Mutating a minibinder against a PadR family regulator

The target is a PadR family transcriptional regulator from Amygdalobacter, or possibly one domain of it.

Target sequence: MGGDKTGMYYSVSAQLIECMILAIVAKADSYGYEISRSIKQVADIKESTLYPILKRLVNSSFLTTYEEEIQGRRRKYYHLTEEGQGQLAMLRSEWKTYRSVLDAIIVEGKTYDE

Starting binder: MTLKELLKKIVEKVVPKYFPKFSKEKVDKIEKAIDEVAKKKGMDGPPRHDAPTYEIVGDAAQEIAKKAGMNAMDAIEFIRQVMYSYMRAPQ

Predicted starting complex, target first:
Amino acid sequence: MGGDKTGMYYSVSAQLIECMILAIVAKADSYGYEISRSIKQVADIKESTLYPILKRLVNSSFLTTYEEEIQGRRRKYYHLTEEGQGQLAMLRSEWKTYRSVLDAIIVEGKTYDE
Amino acid sequence: MTLKELLKKIVEKVVPKYFPKFSKEKVDKIEKAIDEVAKKKGMDGPPRHDAPTYEIVGDAAQEIAKKAGMNAMDAIEFIRQVMYSYMRAPQ
């Protein structure tokens, strides 16, 4: 069992990466490098994985893009759309349920025997 | 129509369509949970398609599922179907 570069034991699914991207952009419009750095703090994600996810989110109309020049640099920014706001709200609510079950099993040792 | 009334209509369509095997007892719990959650969250205003309202509806769906005793798989599907229906509903 080898650790990744971040040393994290738990992998992060593409679906959770998508949720994190939407949440990051919801706080403020952001660009690919900034998004990548934020996610790499908790997941060993390659650029070859990240940018296709960003493209899918744009194609799904959850994000839009625009370019902005700051201090001589042109950067492609991502903005959360109204549809993206709905998607993020849905994913956050699902996450609350999922997180609660994980904590019950992992932290408290509970089983769901009904 | 209020946000509560729209949520109730959505749930009344979602439950029989996606959860036909829920017992009458569980359906009754869901109906009671709608009233309790809507009162707690103050859902007497009109439906809106904006981030704050989406968060309120999502949180409401999660609390309804919890109060009704849905397991995690059912709760996630319930939240998903409620939110999809809400986002497609006219304002």
């Amino acid at each position: 069992m080898g650790g990744d570069k971040t040393g994290m034991y738990y992998s992060v699914s593409a679906q959770l990466i998508e949720c994190m991207i939407l949440a990051i952009v919801a706080k403020a419009d952001s660009y690919g490098y900034e998004i990548s750095r934020s996610i790499k703090q908790v997941a060993d994600i390659k650029e070859s994985t990240l940018y296709p996810i960003l493209k899918r989110l744009v194609n799904s109309s959850f994000l839009t893009t625009y370019e902005e020049e700051i201090q001589g640099r042109r950067r492609k920014y991502y903005h959360l759309t109204e549809e993206g706001q709905g998607q993020l709200a849905m994913l956050r609510s699902e996450w609350k349920t999922y997180r609660s079950v994980l904590d019950a099993i992992i932290v408290e040792g509970k089983t769901y025997d009904e | 129509m209020t946000l509560k009334e729209l949520l109730k209509k959505i749930v009344e369509k979602v439950v029989p369509k996606y959860f036909p095997k829920f017992s009458k007892e569980k359906v009754d719990k869901i109906e009671k949970a709608i009233d309790e959650v809507a009162k707690k969250k103050g859902m007497d205003g009109p439906p809106r398609h904006d981030a704050p309202t989406y968060e309120i509806v999502g949180d409401a769906a999660q609390e309804i599922a919890k109060k009704a005793g849905m397991n995690a798989m059912d709760a996630i599907e319930f939240i998903r179907q409620v939110m999809y229906s809400y986002m497609r509903a006219p304002q």

All structures and outcomes here are computed predictions, and none has been measured in an experiment.

Problem 1. Binder M87, in helix 4, rests against target G86. What does M87Q do?

Solution. It is predicted to weaken binding greatly, and M87 stays. No reliable complex emerges. Glycine has no side chain, so it probably leaves a surface that nonpolar methionine covers better than polar glutamine.

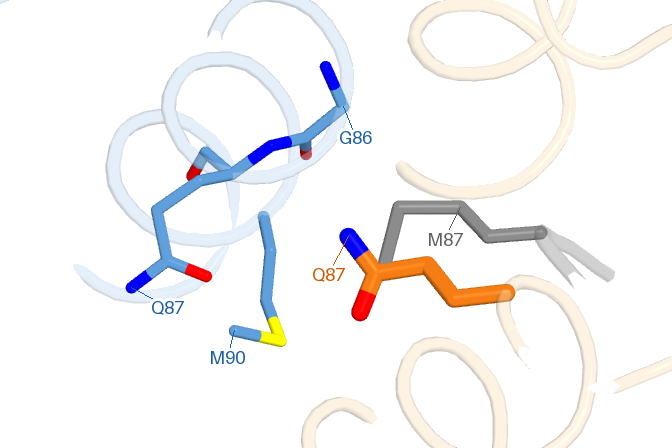
M87Q near target G86, Q87 and M90, with the old side chain gray, the new one orange and target residues blue. Here and below, any dashes link polar atoms that lie close in one sampled model; the description keeps to bonds found in a majority of the models.

Problem 2. Binder loop residue H49 grazes target E82. How does H49R fare?

Solution. Predicted binding is about the same, so H49 remains. Arginine lies against target E82 without forming a salt bridge, while binder I79 loses contact with target E94. The changes may offset each other.

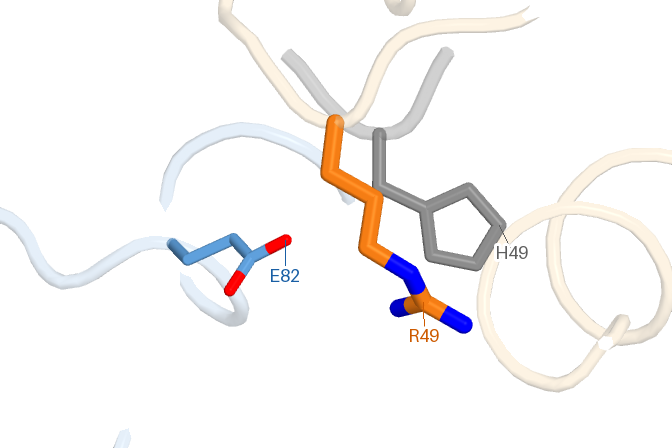
H49R beside target E82.

Problem 3. M87H replaces the binder methionine covering target G86. What follows?

Solution. A large weakening of binding is predicted, and the mutant, which cannot be placed with confidence, is dropped. Histidine and glutamine are both more polar than methionine, suggesting that this spot prefers a flexible, nonpolar chain.

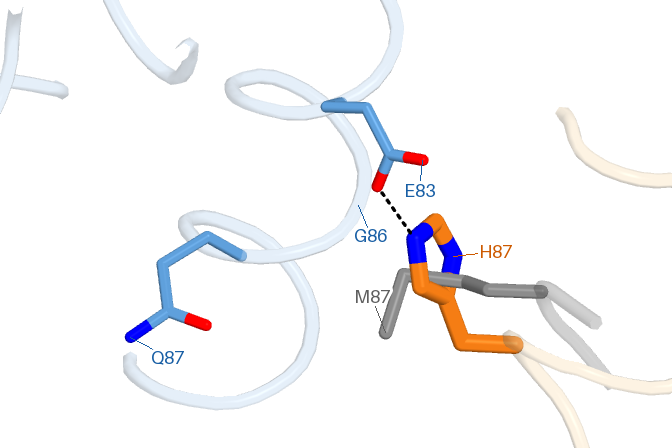
M87H near target E83, G86 and Q87.

Problem 4. Binder E77, in helix 4, has no lasting target contact. Does reversing its charge with E77K matter?

Solution. Binding is predicted to change little, and E77 stays. Binder I79 loses its contact with target E94, but lysine itself remains off the interface, which probably explains the tolerance.

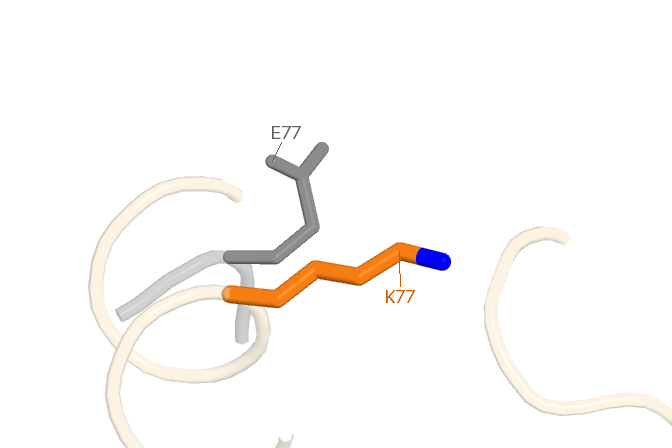
E77K, with no target residue near enough to draw.

Problem 5. Binder loop residue D50 brushes target E82 and Q85. What does D50L do?

Solution. It is predicted to weaken binding and is discarded. No dependable pose results, which the faint original contacts do not explain.

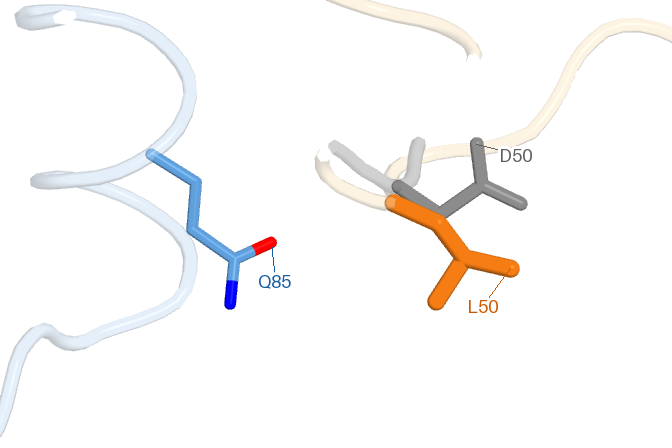
D50L beside target Q85.

Problem 6. Binder Q62, in helix 3, lightly touches target S93 and T97. How does Q62R fare?

Solution. It is predicted to strengthen binding, and this mutant becomes the best design so far. Arginine lies against target K96. Both are positive, so packing between their long side chains may outweigh the repulsion.

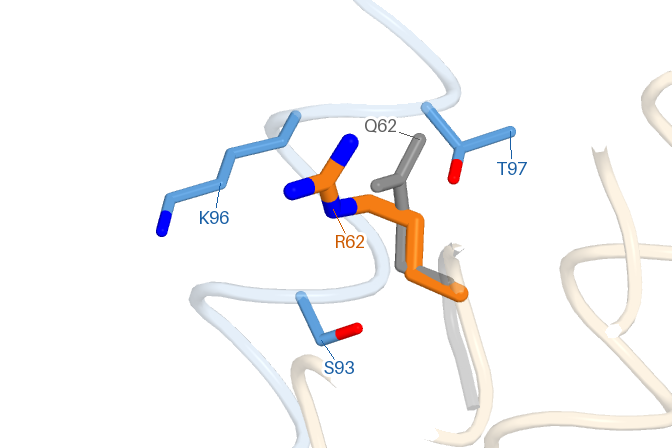
Q62R near target S93, K96 and T97.

Problem 7. Binder I76, in helix 4, sits against target E94 and T97. What comes of I76H?

Solution. Predicted binding weakens, so I76 stays. Histidine keeps both contacts and hydrogen bonds to E94, but the binder shifts. Although new contacts form elsewhere, binder G58 loses its backbone hydrogen bond to target S93, and binder A51 and E55 lose their packing against target Q85 and A89. These losses may outweigh the gains.

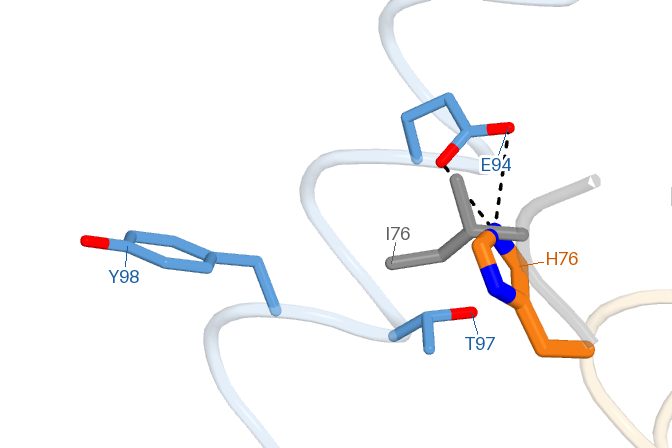
I76H near target E94, T97 and Y98.

Problem 8. Binder E55, in helix 3, touches target A89 and forms a salt bridge with target R92. In helix 4, I76 meets target E94 and T97, I79 meets target S93 and E94, and Y84 meets target M90. What do E55Q, I76M, I79F and Y84T do together?

Solution. They are predicted to weaken binding sharply, and none is kept. There is no trustworthy pose. Losing the salt bridge, crowding position 79 or uncovering target M90 could each contribute.

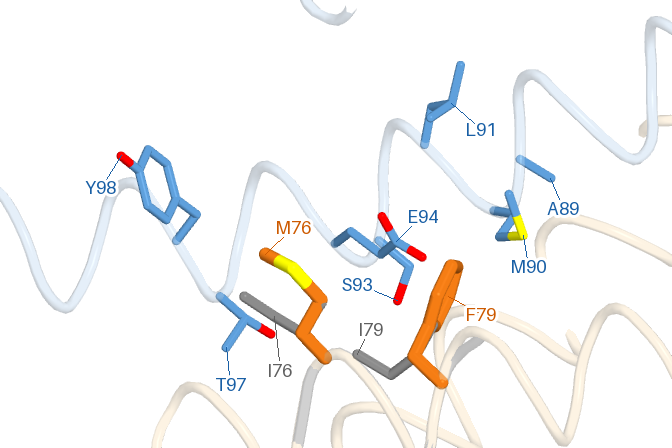
I79F and I76M, laid onto the earlier design's pose, near target M90, S93, E94 and T97.

Problem 9. Binder Y54, in helix 3, covers target Q85 and G86, R62 meets target K96, and I76 meets target E94 and T97. Binder R80, in helix 4, touches target M90 and pairs with target E94. What follows from Y54I, R62E, I76F and R80E?

Solution. The set is predicted to weaken binding and is dropped. The binder moves to another surface, with F76 against target G32, Y33, S36, E47 and L50, and E80 hydrogen bonded to target Y78. Binder E62 lands near the like charge of target E47. Repulsion between binder E80 and target E94 might disfavor the original site, but no mutation is isolated.

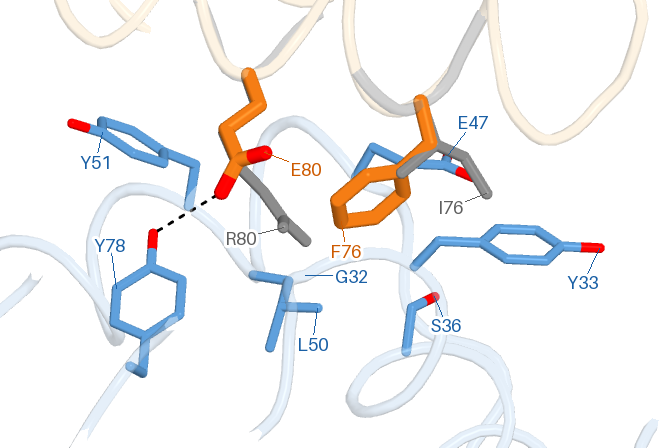
I76F and R80E, with the old binder laid onto the new pose, near target Y33, E47, Y51 and Y78.

Problem 10. Binder H49 grazes target E82, Y54 covers target Q85 and G86, A72 in helix 4 meets target V101, and Y84 meets target M90. How do H49S, Y54L, A72M and Y84W fare?

Solution. Weaker binding is predicted, so all are discarded. Binder S49 makes only faint contacts, L54 keeps the tyrosine's partners and M72 adds target Y98. However, W84 scarcely reaches target M90, and binder I76 loses target T97. That lost packing may be responsible.

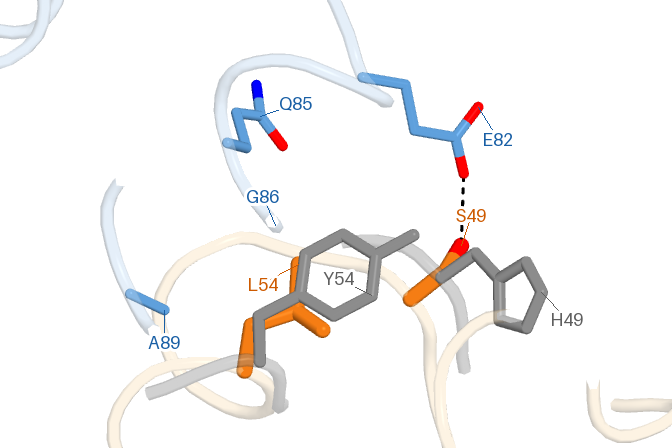
Y54L and H49S near target E82, Q85, G86 and A89.

Problem 11. Binder D50 brushes target E82 and Q85, E55 meets target A89 and R92, G58 in helix 3 makes a backbone hydrogen bond to target S93, and R62 meets target K96. What do D50P, E55R, G58A and R62I do?

Solution. They are predicted to weaken binding greatly and are not kept. No reliable complex forms. Replacing a salt bridge to target R92 with like charges is one plausible cause among several.

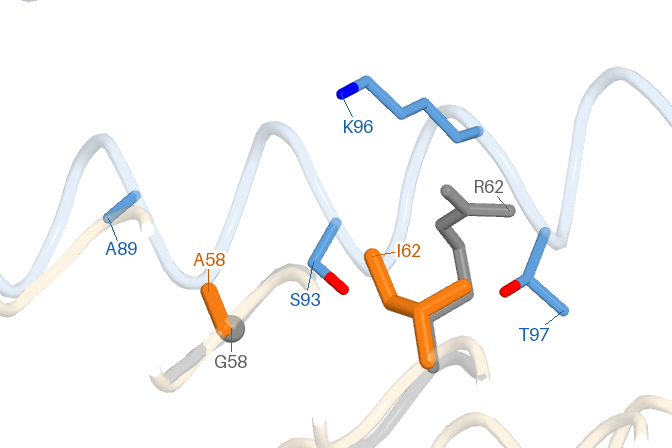
R62I and G58A, laid onto the earlier design's pose, near target A89, S93, K96 and T97.

Problem 12. Binder G58 bonds to target S93 through its backbone. What does G58A do alone?

Solution. Predicted binding strengthens, and G58A joins Q62R in the best design so far. Alanine keeps the hydrogen bond and adds contact with target A89. Its methyl group probably fills a small gap and may also steady the helix.

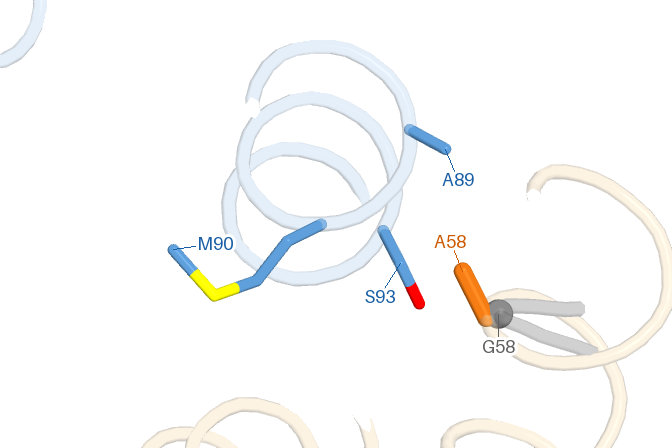
G58A near target A89, M90 and S93.

Problem 13. Binder A58 touches target A89 and bonds to target S93. What comes of A58I?

Solution. It is predicted to weaken binding greatly, so A58 stays. Isoleucine still touches A89 but loses the bond to S93. Despite gains elsewhere, binder E55 loses target A89 and R92, and binder A51 stops packing against target Q85. The branched chain seems too large for the gap.

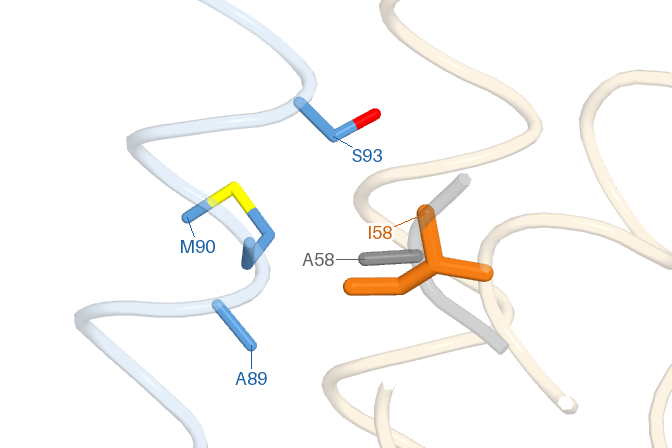
A58I near target A89, M90 and S93.

Problem 14. Binder H49 grazes target E82, and A75 in helix 4 grazes target T97. Binder K13 in helix 1 and F78 in helix 4 have no lasting target contact. How do K13E, H49K, A75E and F78L fare?

Solution. Together they are predicted to strengthen binding, and all enter the best design so far. E75 packs against target T97 and hydrogen bonds to it, while K49 still grazes target E82, and E13 and L78 remain off the interface. Binder Y54 gains a hydrogen bond to target E82, and M87 reaches target E83. Binder R62 no longer holds its charge close to that of target K96, though A72 loses its packing against target V101. The added hydrogen bonds may help, but no single mutation can take the credit.

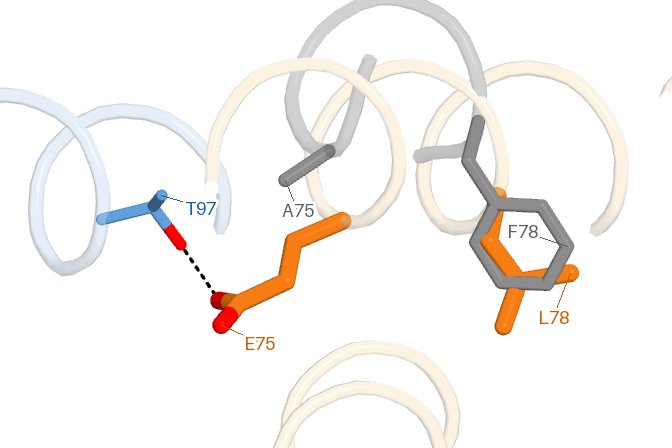
A75E and F78L with target T97.

Problem 15. Binder D59, in helix 3, forms a salt bridge with target K96. Binder R62 meets that lysine and, like E75, bonds to target T97, while I79 touches target S93. What follows from D59P, R62Y, E75H and I79S?

Solution. Much weaker binding is predicted, and the set is dropped. No dependable pose emerges. Proline removes the salt bridge and may distort the helix, but the other mutations could matter too.

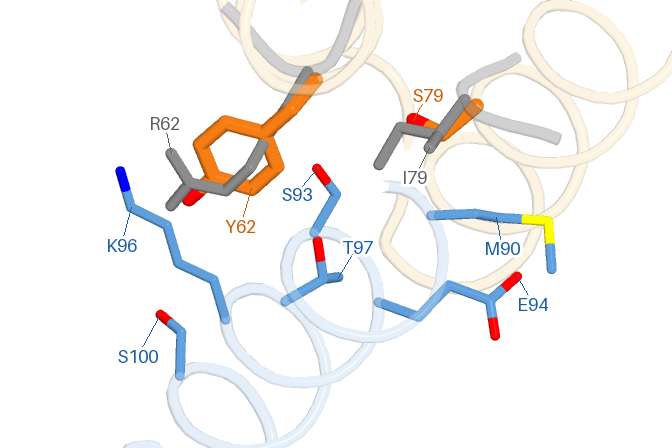
R62Y and I79S, laid onto the earlier design's pose, near target S93, E94, K96 and T97.

Problem 16. Binder D59 pairs with target K96. What does D59E do?

Solution. Predicted binding is essentially unchanged, and D59 stays. Glutamate keeps the salt bridge, packs against K96 and hydrogen bonds to target S93, while binder A58 loses its own bond to that serine. Even with some added packing elsewhere, the trade appears even.

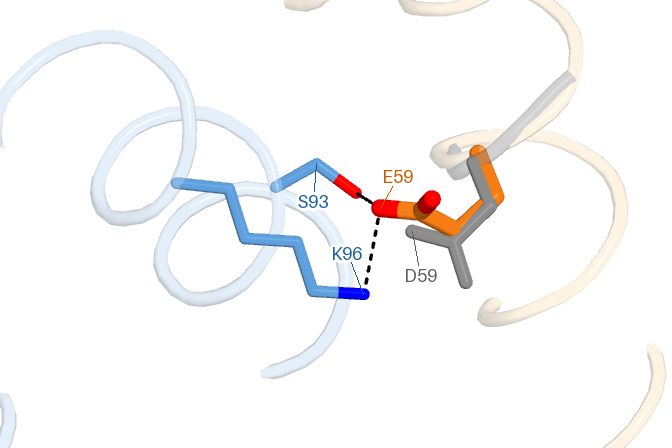
D59E near target S93 and K96.

Problem 17. Binder E55 meets target A89 and R92, A72 brushes target T97 and V101, R80 meets target M90 and E94, and M87 covers target E83 and G86. How do E55Y, A72Y, R80E and M87Y fare?

Solution. They are predicted to weaken binding severely and are discarded. The binder cannot be placed reliably. Removing the charge partners of target R92 and E94 while replacing the sensitive M87 offers several possible causes.

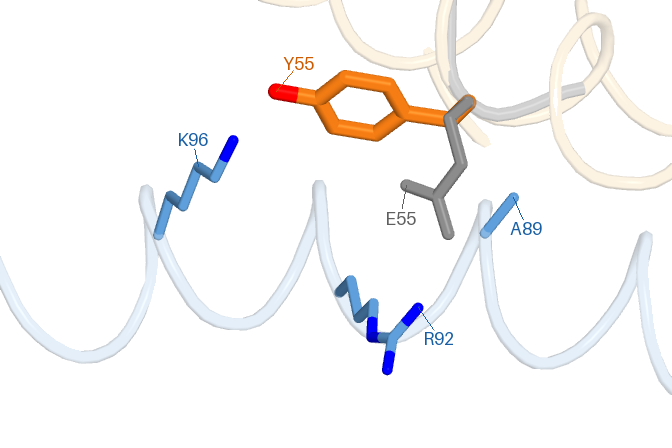
E55Y, laid onto the earlier design's pose, near target A89, R92 and K96.

Problem 18. Binder P52, in helix 3, has no lasting target contact. What comes of P52K?

Solution. Binding is predicted to stay about level, and P52 remains. Lysine does not engage the target either, which likely explains the result.

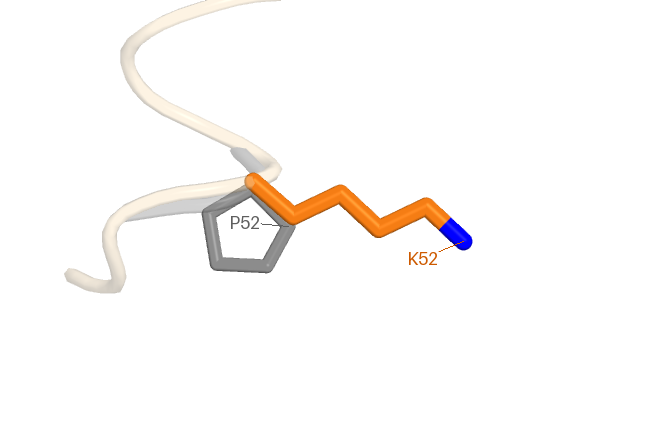
P52K, with no target residue near enough to draw.

The best design overall carries K13E, H49K, G58A, Q62R, A75E and F78L. Its interface is confidently modelled, and it is predicted to bind far more strongly than the starting binder.

Final binder: MTLKELLKKIVEEVVPKYFPKFSKEKVDKIEKAIDEVAKKKGMDGPPRKDAPTYEIVADAAREIAKKAGMNAMDEIELIRQVMYSYMRAPQ

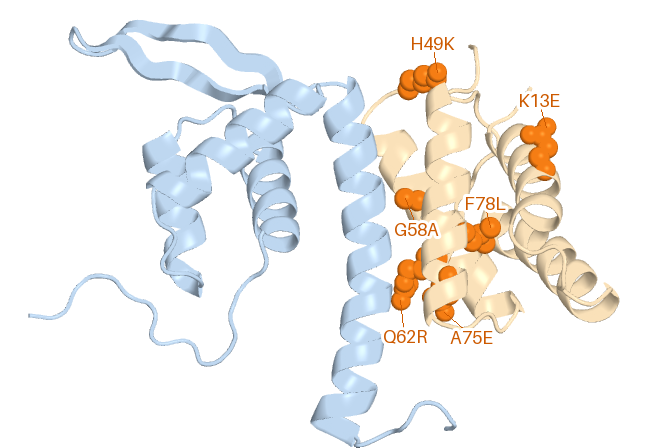
The final complex, with the target pale blue, the binder pale orange and side chains that differ from the start as orange spheres.

The predictions favor a binder that lays helices 3 and 4 along the target helix from E82 to T97. The center suits close, largely nonpolar packing: binder Y54 and M87 over target G86, a small alanine at 58 against target A89, M83 and Y84 on target M90, and I76 and I79 along target S93, E94 and T97.

Around that center, they favor matched charges, with binder E55 facing target R92, an acid at 59 facing target K96, and R80 facing target E94. A long arginine suits binder position 62. Hydrogen bonds run from binder R62 and E75 to target T97, from Y54 to target E82, and from the A51 backbone to target Q85.

The predictions disfavor glutamine or histidine at binder position 87, bulky isoleucine at 58, histidine at 76 and leucine at 50. Breaking the salt bridges or placing proline at 59 also looks costly, though that evidence comes from combined mutations.